Student: The target is a nuclear transport factor 2 family protein from Actinomycetota: MDDQALRALSDRLEIEAVLTRYAWAIDSKTFDGLDDVFAPDAFVDYTSAGGIKGDYPEVKAWLASVLPHFPAYQHFVTNKDIDVDGDTATSRSAFYNPMAQAADGGGVSLFFVGGEYHDKLTRTDKGWRITERIEKSVWTDGNVPAAPPA

The starting nanobody is: QVQLQESGGGLVQAGGSLRLTCALSERTSKFAKLGWFRQPPGKEREFVASLNVHKEETHYTDSVKGRFTISRDNAENTLYLQMNSLKTEDTAVYYCAAALGAWGFGEKYYDYWGQGTQVTVSS

Predicted complex (target, then binder):
Amino acid sequence: MDDQALRALSDRLEIEAVLTRYAWAIDSKTFDGLDDVFAPDAFVDYTSAGGIKGDYPEVKAWLASVLPHFPAYQHFVTNKDIDVDGDTATSRSAFYNPMAQAADGGGVSLFFVGGEYHDKLTRTDKGWRITERIEKSVWTDGNVPAAPPA
Amino acid sequence: QVQLQESGGGLVQAGGSLRLTCALSERTSKFAKLGWFRQPPGKEREFVASLNVHKEETHYTDSVKGRFTISRDNAENTLYLQMNSLKTEDTAVYYCAAALGAWGFGEKYYDYWGQGTQVTVSS
């Protein structure tokens, strides 16, 4: 196997692992694990699902403030469309995120968020990292907190 | 440890104007949504206005549309409510609030609250 073919295979496998590491870090609430997913100067836009946008350190802090309020959730990151061009890459992935929240009157209610992550990635000396993530095509269902009235 | 403190309330004649200020202990960009609520005498607290901070989208209850304006100053850690053409029915204690997520506009969706400032509109 020539070195270019081996590098191309390694790049795709590593980018796949970055996307999977995101889901694991978020779902286990180990938010420092996101430092192995995002570049330190990455831009992240989660406003489509009612979040914030900004530099990765700000969005990391926001995730750590918000997500522990939910007793359970999972992020399934699938249908990955990865395009590598030398030391940069793009990825489009689907996500599906069932979330639990406390219900009025006790118990739990579920809501669901789905959509796409549109990512730009760069090879760094520590491996591939996301440099830009934009949520797009967000849909919700269940007892989801509504957006402000239009 | 997020703290919000309202100021700028007081007595004003009907038709007058007042600007409420909400000082936050954090930059406004750390929140997805900011809001103003009010509690009229003998009534439950009700929604007045909200600002989706990062989309720069505003919403108002029908009775204040065109008269009230919500805005913020991130450098000053401040949220404002400009109230024009005040009516006696606007008499209430006004509360500012901040939310980590922009998921709903009712008060249960806000994580942090001020202590309130009295606005009294006399005829």

Tutor: Every structure and every effect on binding here comes from computation, not from measurement.

Student: Numbering sequentially along each chain, what does L100P in the nanobody's CDR3 do in round one?

Tutor: It gives a far poorer predicted binder. L100 rests against the target's helical S65 and V66, and its backbone hydrogen-bonds to target W62. With proline, no reliable pose emerges. Its ring constrains the backbone and removes the amide hydrogen, which may disrupt this arrangement.

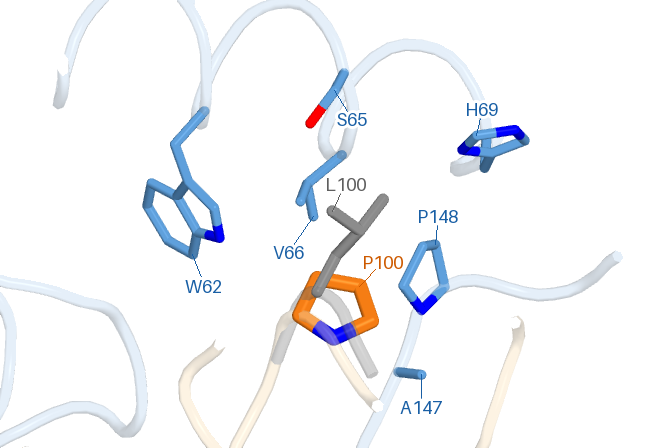
L100P near target W62, S65 and V66, with the old side chain gray, the new one orange and target residues blue. Dashes in these pictures mark polar contacts in a single prediction; a bond that most other predictions lack is treated as absent in the text.

Student: Round two is H54Y, in CDR2.

Tutor: Predicted binding is much weaker. H54 lies against target T47, I52 and K53 and hydrogen-bonds to the K53 backbone. The tyrosine variant cannot be placed with confidence, so poor accommodation of the longer ring is only a guess.

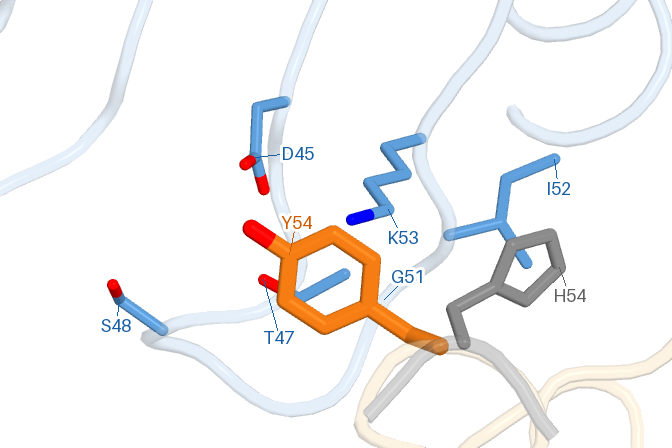
H54Y laid onto the earlier design's pose, near target T47, I52 and K53.

Student: What about S29T+D111S in round three?

Tutor: This is a better predicted binder and becomes the template. In CDR1, position 29 just grazes target I52 either way. In CDR3, D111 has no lasting contact, whereas serine hydrogen-bonds to the backbone of target P148. The pose shifts, and the binder's H59 and Y109 leave target P148 and P145, respectively. The new bond may help, but neither change is tested alone.

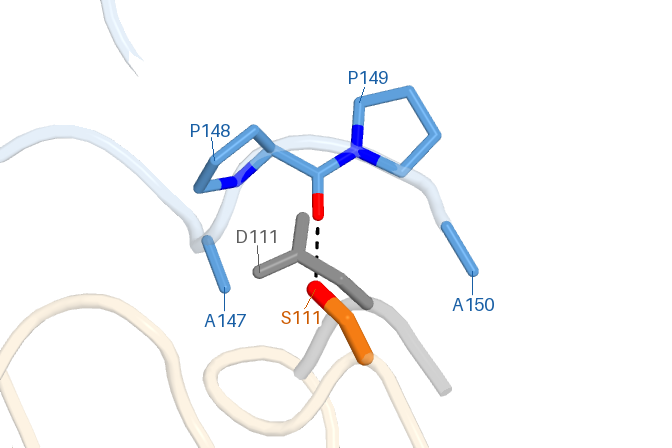
D111S beside target A147, P148, P149 and A150.

Student: Round four makes W103L in CDR3.

Tutor: The variant is predicted to bind far more weakly. W103 hydrogen-bonds to the backbone of target A49 and touches target V66. Leucine leaves the pose uncertain. It is hydrophobic too, but lacks tryptophan's broad ring and side-chain hydrogen-bond donor, either of which could matter.

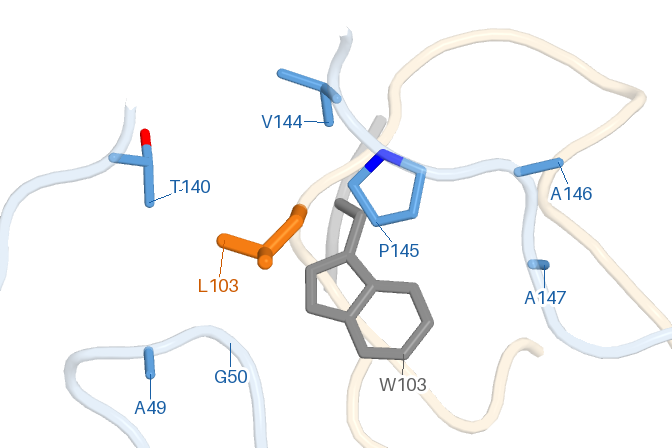
W103L near target A49, G50, V144 and P145.

Student: How does H54Y fare on this template, in round five?

Tutor: It is a much poorer predicted binder. Tyrosine keeps the contacts with target T47, I52 and K53 and the bond to K53's backbone, but the bond made by position 54's own backbone disappears. The binder's K55 also leaves target T47, and its S111 loses the bond to target P148. The bulkier ring may be unsettling contacts beyond its own.

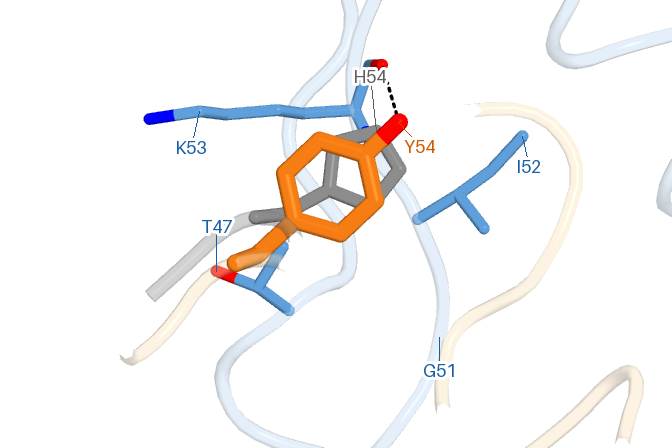
H54Y among target T47, G51, I52 and K53.

Student: And Y109T, in CDR3, for round six?

Tutor: Predicted binding weakens. Y109 sits against target A146, while the shorter threonine only brushes target V144, P145 and A147. The binder's R27 gains a salt bridge with target E58, but its H54 loses its hydrogen bonds with target K53. I infer that the ring helps hold the binder against the target's tail.

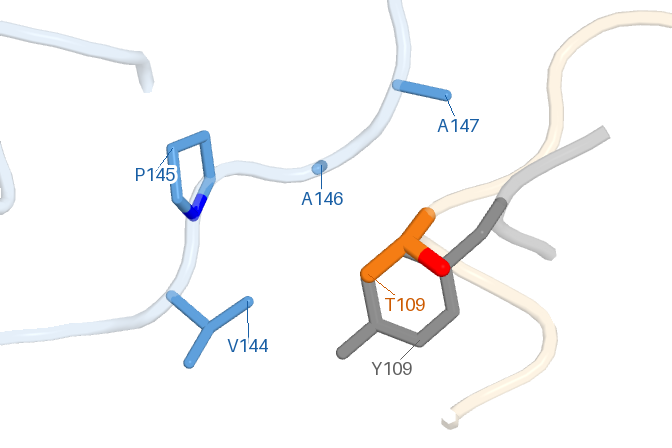
Y109T beside target V144, P145, A146 and A147.

Student: Round seven brings G101I, also in CDR3.

Tutor: This design is predicted to bind more tightly, so it is the new template. Glycine scarcely reaches target G50, but isoleucine nestles against G50 and V66. The binder's W103 gains contact with target F70 and F111, and its Y109 with target V144. A branched hydrophobic side chain probably fills spare room between the target's loop and helix, and may steady CDR3.

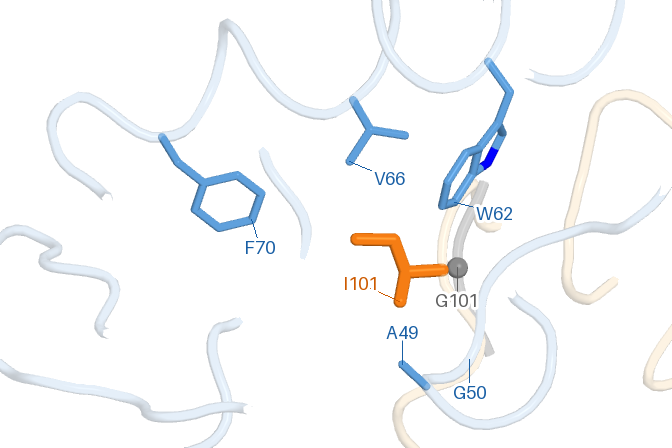
G101I among target G50, W62, V66 and F70.

Student: What happens with W103P in round eight?

Tutor: Predicted binding becomes far weaker. W103 now touches target F70, F111, V144 and P145 while bonding to the A49 backbone. Proline yields no dependable pose. Like leucine, it offers neither the aromatic surface nor the side-chain donor, and it may also distort the loop.

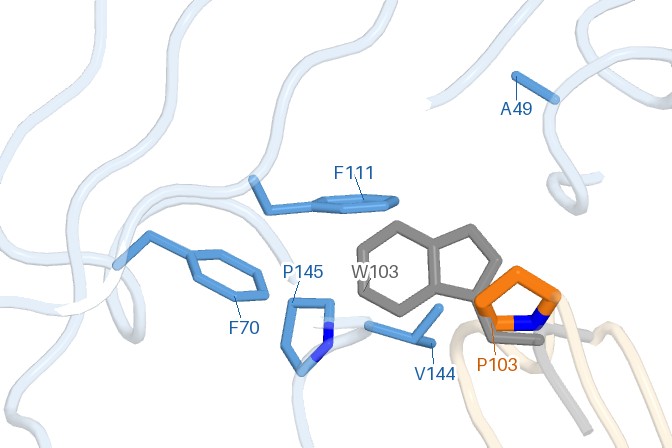
W103P laid onto the earlier design's pose, near target A49, F70, F111, V144 and P145.

Student: Round nine is L100F.

Tutor: That makes a much poorer predicted binder. Phenylalanine keeps the backbone bond to target W62 and the contact with V66, but leans on W62 in place of S65. The binder's K108 gains target A146, while its Y109 loses target V144. The ring may suit the helix surface less well, though these modest differences do not explain so large a drop.

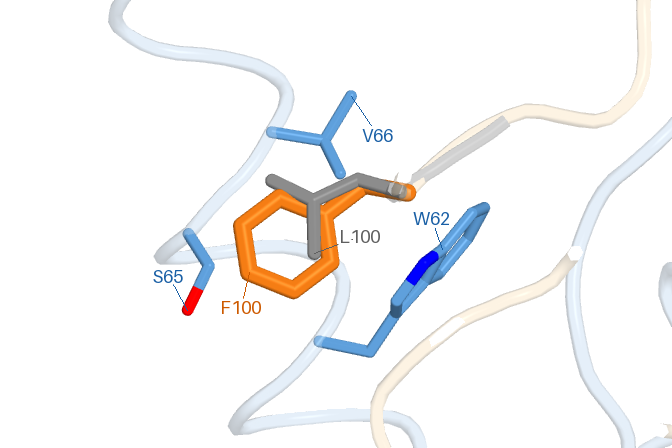
L100F against target W62, S65 and V66.

Student: And T29S+Y112W in round ten?

Tutor: Together they are predicted to bind much more weakly. Serine at 29 skims target I52, as threonine does, and also E58. At the end of CDR3, tryptophan touches target A150 just as tyrosine does. The binder's Y109 loses target V144. The contacts say little about why the loss is so large, or which change causes it.

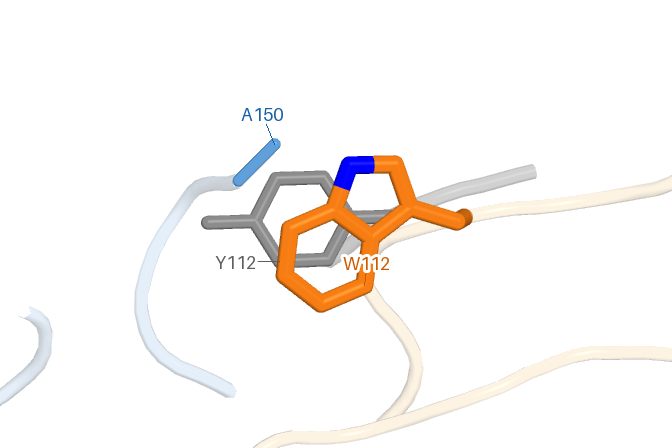
Y112W beside target A150.

Student: Round eleven combines A102L+Y112A.

Tutor: The result is a far poorer predicted binder. In the template, A102 lies against target G50, with a hydrogen bond between their backbones, and Y112 touches target A150. The variant has no trustworthy pose. Leucine could crowd that close backbone approach, and alanine removes the ring that meets the tail, but the effects cannot be separated.

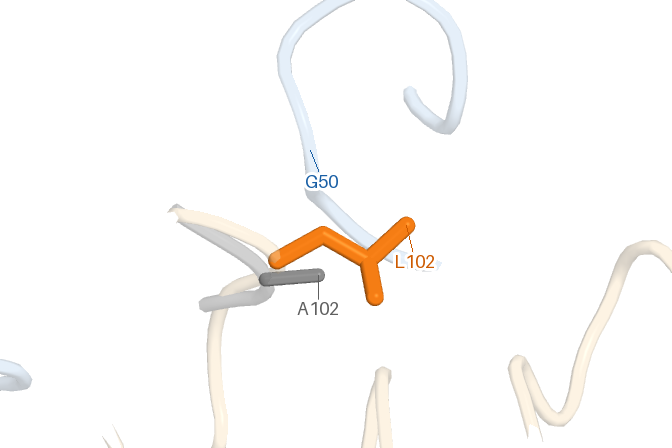
A102L beside target G50.

Student: What does A99G+S111E do in round twelve?

Tutor: Predicted binding is about the same, and the template stays. CDR3 position 99 makes no persistent target contact either way. Glutamate at 111 gives up the bond to target P148's backbone but lies along A147 and P148. The binder's K108 gains target A146, and its Y109 gains P145 and A146. These added contacts may offset the lost bond.

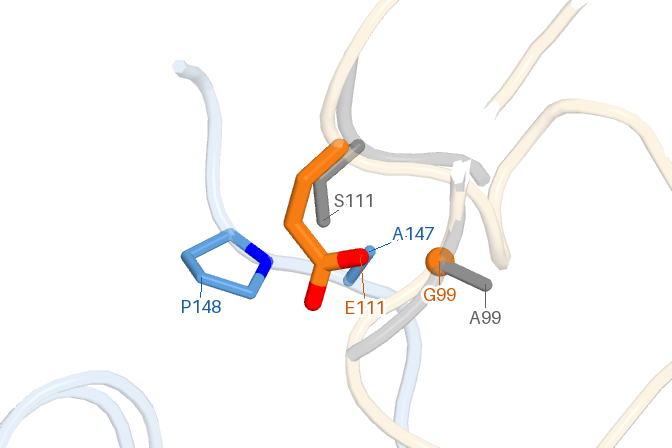
S111E and A99G, with target A147 and P148.

Student: Round thirteen is S111L alone.

Tutor: It is predicted to bind more weakly. Leucine trades the bond to target P148 for contact with P149. The binder's K108 loses its backbone bond with target A147, and its Y109 and Y112 lose target V144 and A150, respectively. Unlike the glutamate variant, this one seems to loosen the hold along the tail.

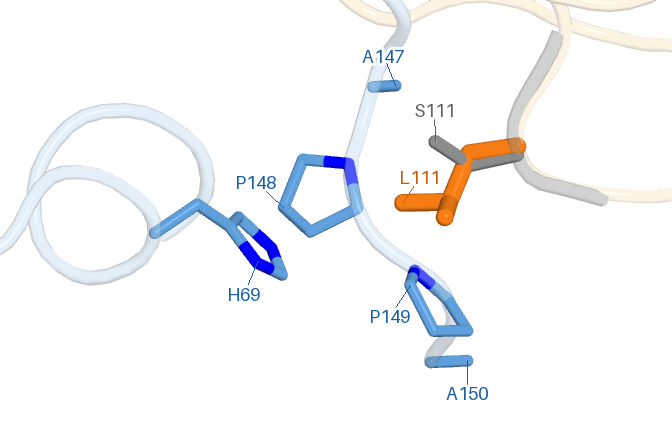
S111L near target A147, P148, P149 and A150.

Student: How about L100I in round fourteen?

Tutor: Isoleucine gives a poorer predicted binder. The backbone bond to target W62 and the V66 contact remain, but the side chain meets target P148 instead of S65. The binder's K108 gains target A146. Phenylalanine also loses S65, which suggests that leucine's particular shape matters on this helix.

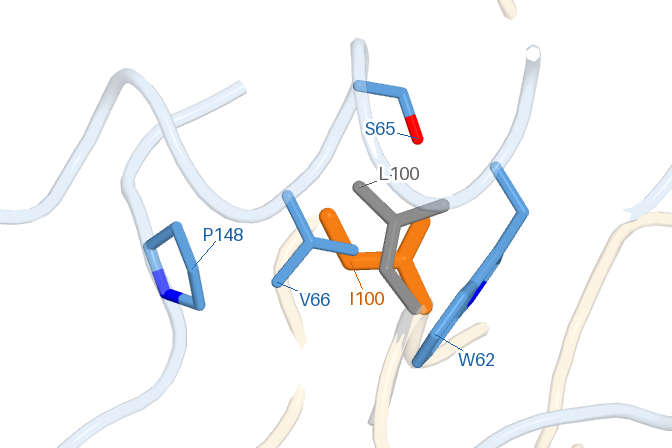
L100I with target W62, S65, V66 and P148.

Student: Round fifteen puts H54Y on the current template.

Tutor: Predicted binding is weaker. Tyrosine preserves histidine's contacts with target T47, I52 and K53, including the hydrogen bond. The binder's K108 gains target A146, but its Y109 loses target V144 and its K55 loses target T47. That last loss also appears in round five, so tyrosine may displace its neighbor.

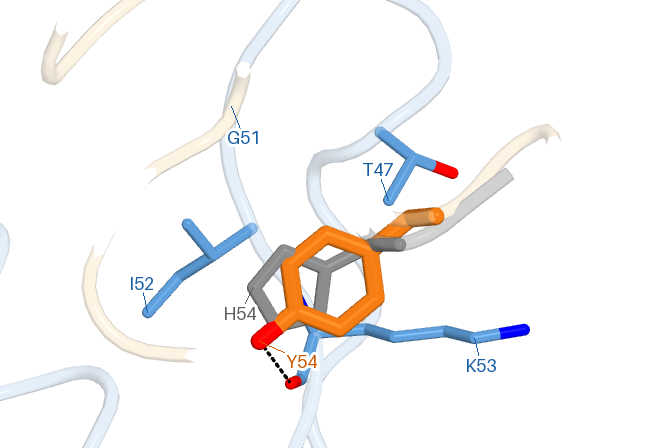
H54Y next to target T47, G51, I52 and K53.

Student: What comes of T29V+I101M in round sixteen?

Tutor: The pair makes a poorer predicted binder. Valine at 29 swaps a faint touch on target I52 for contact with W62 and S65. Methionine at 101 keeps target G50 and V66 and adds G51 and W62. The binder's K30 gains target I52 and a salt bridge with E58. These extra contacts do not explain the decline, and neither change can be singled out.

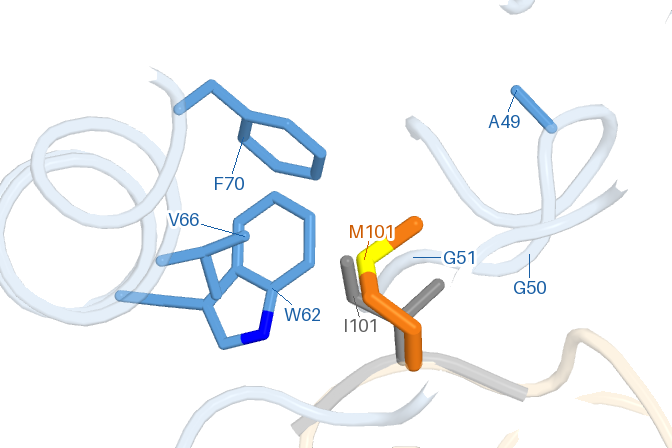
I101M among target G50, G51, W62 and V66.

Student: Round seventeen is K33Q, in CDR1.

Tutor: It is predicted to bind more tightly and becomes the template. Neither lysine nor glutamine makes sustained contact with the target, so the contacts offer no explanation. Removing the positive charge might influence the binder's own loops, but that is speculation.

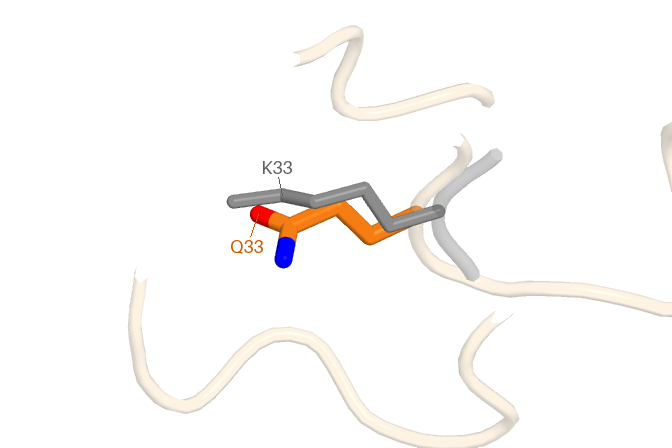
K33Q, with no target residue close enough to be drawn.

Student: Which design comes out best overall?

Tutor: The one carrying S29T+K33Q+G101I+D111S. It is a far better predicted binder than the start, with a confidently modelled interface: QVQLQESGGGLVQAGGSLRLTCALSERTTKFAQLGWFRQPPGKEREFVASLNVHKEETHYTDSVKGRFTISRDNAENTLYLQMNSLKTEDTAVYYCAAALIAWGFGEKYYSYWGQGTQVTVSS

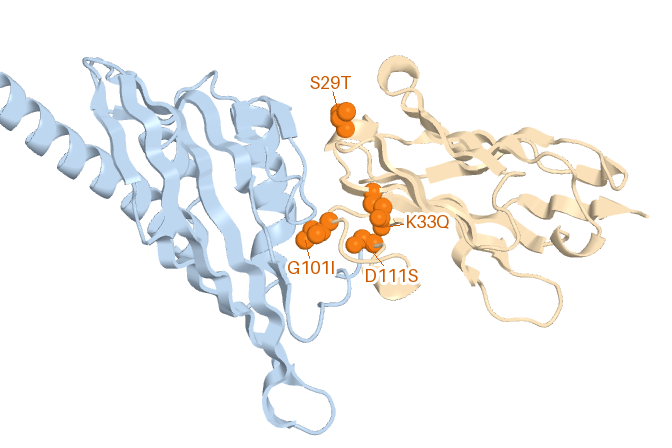
The whole final complex, with the target pale blue, the binder pale orange and side chains that differ from the start as orange spheres.

Student: So what does this target want from a binder?

Tutor: The predictions favor a closely fitting, hydrophobic CDR3. Leucine at 100 suits the target helix at W62, S65 and V66. Isoleucine at 101 reaches target G50, V66 and F70. Alanine at 102 bonds through its backbone to target G50, though the case for keeping it small rests on a paired change. Tryptophan at 103 bonds to target A49 and meets F70, M99, F111, V144 and P145.

Along the target's tail, they favor tyrosine at binder position 109 and a polar residue at 111, with serine bonding to target P148 and glutamate tolerated alongside A99G. The binder's K108 and Y112 add contacts there. In CDR2, histidine at 54 suits target T47, I52 and K53, supported by the binder's K55. Glutamine is preferred to lysine at 33, without direct contact.

They disfavor tyrosine at 54, proline, phenylalanine or isoleucine at 100, leucine or proline at 103, threonine at 109 and leucine at 111. Extra contacts, even a new salt bridge, do not by themselves make a better predicted binder.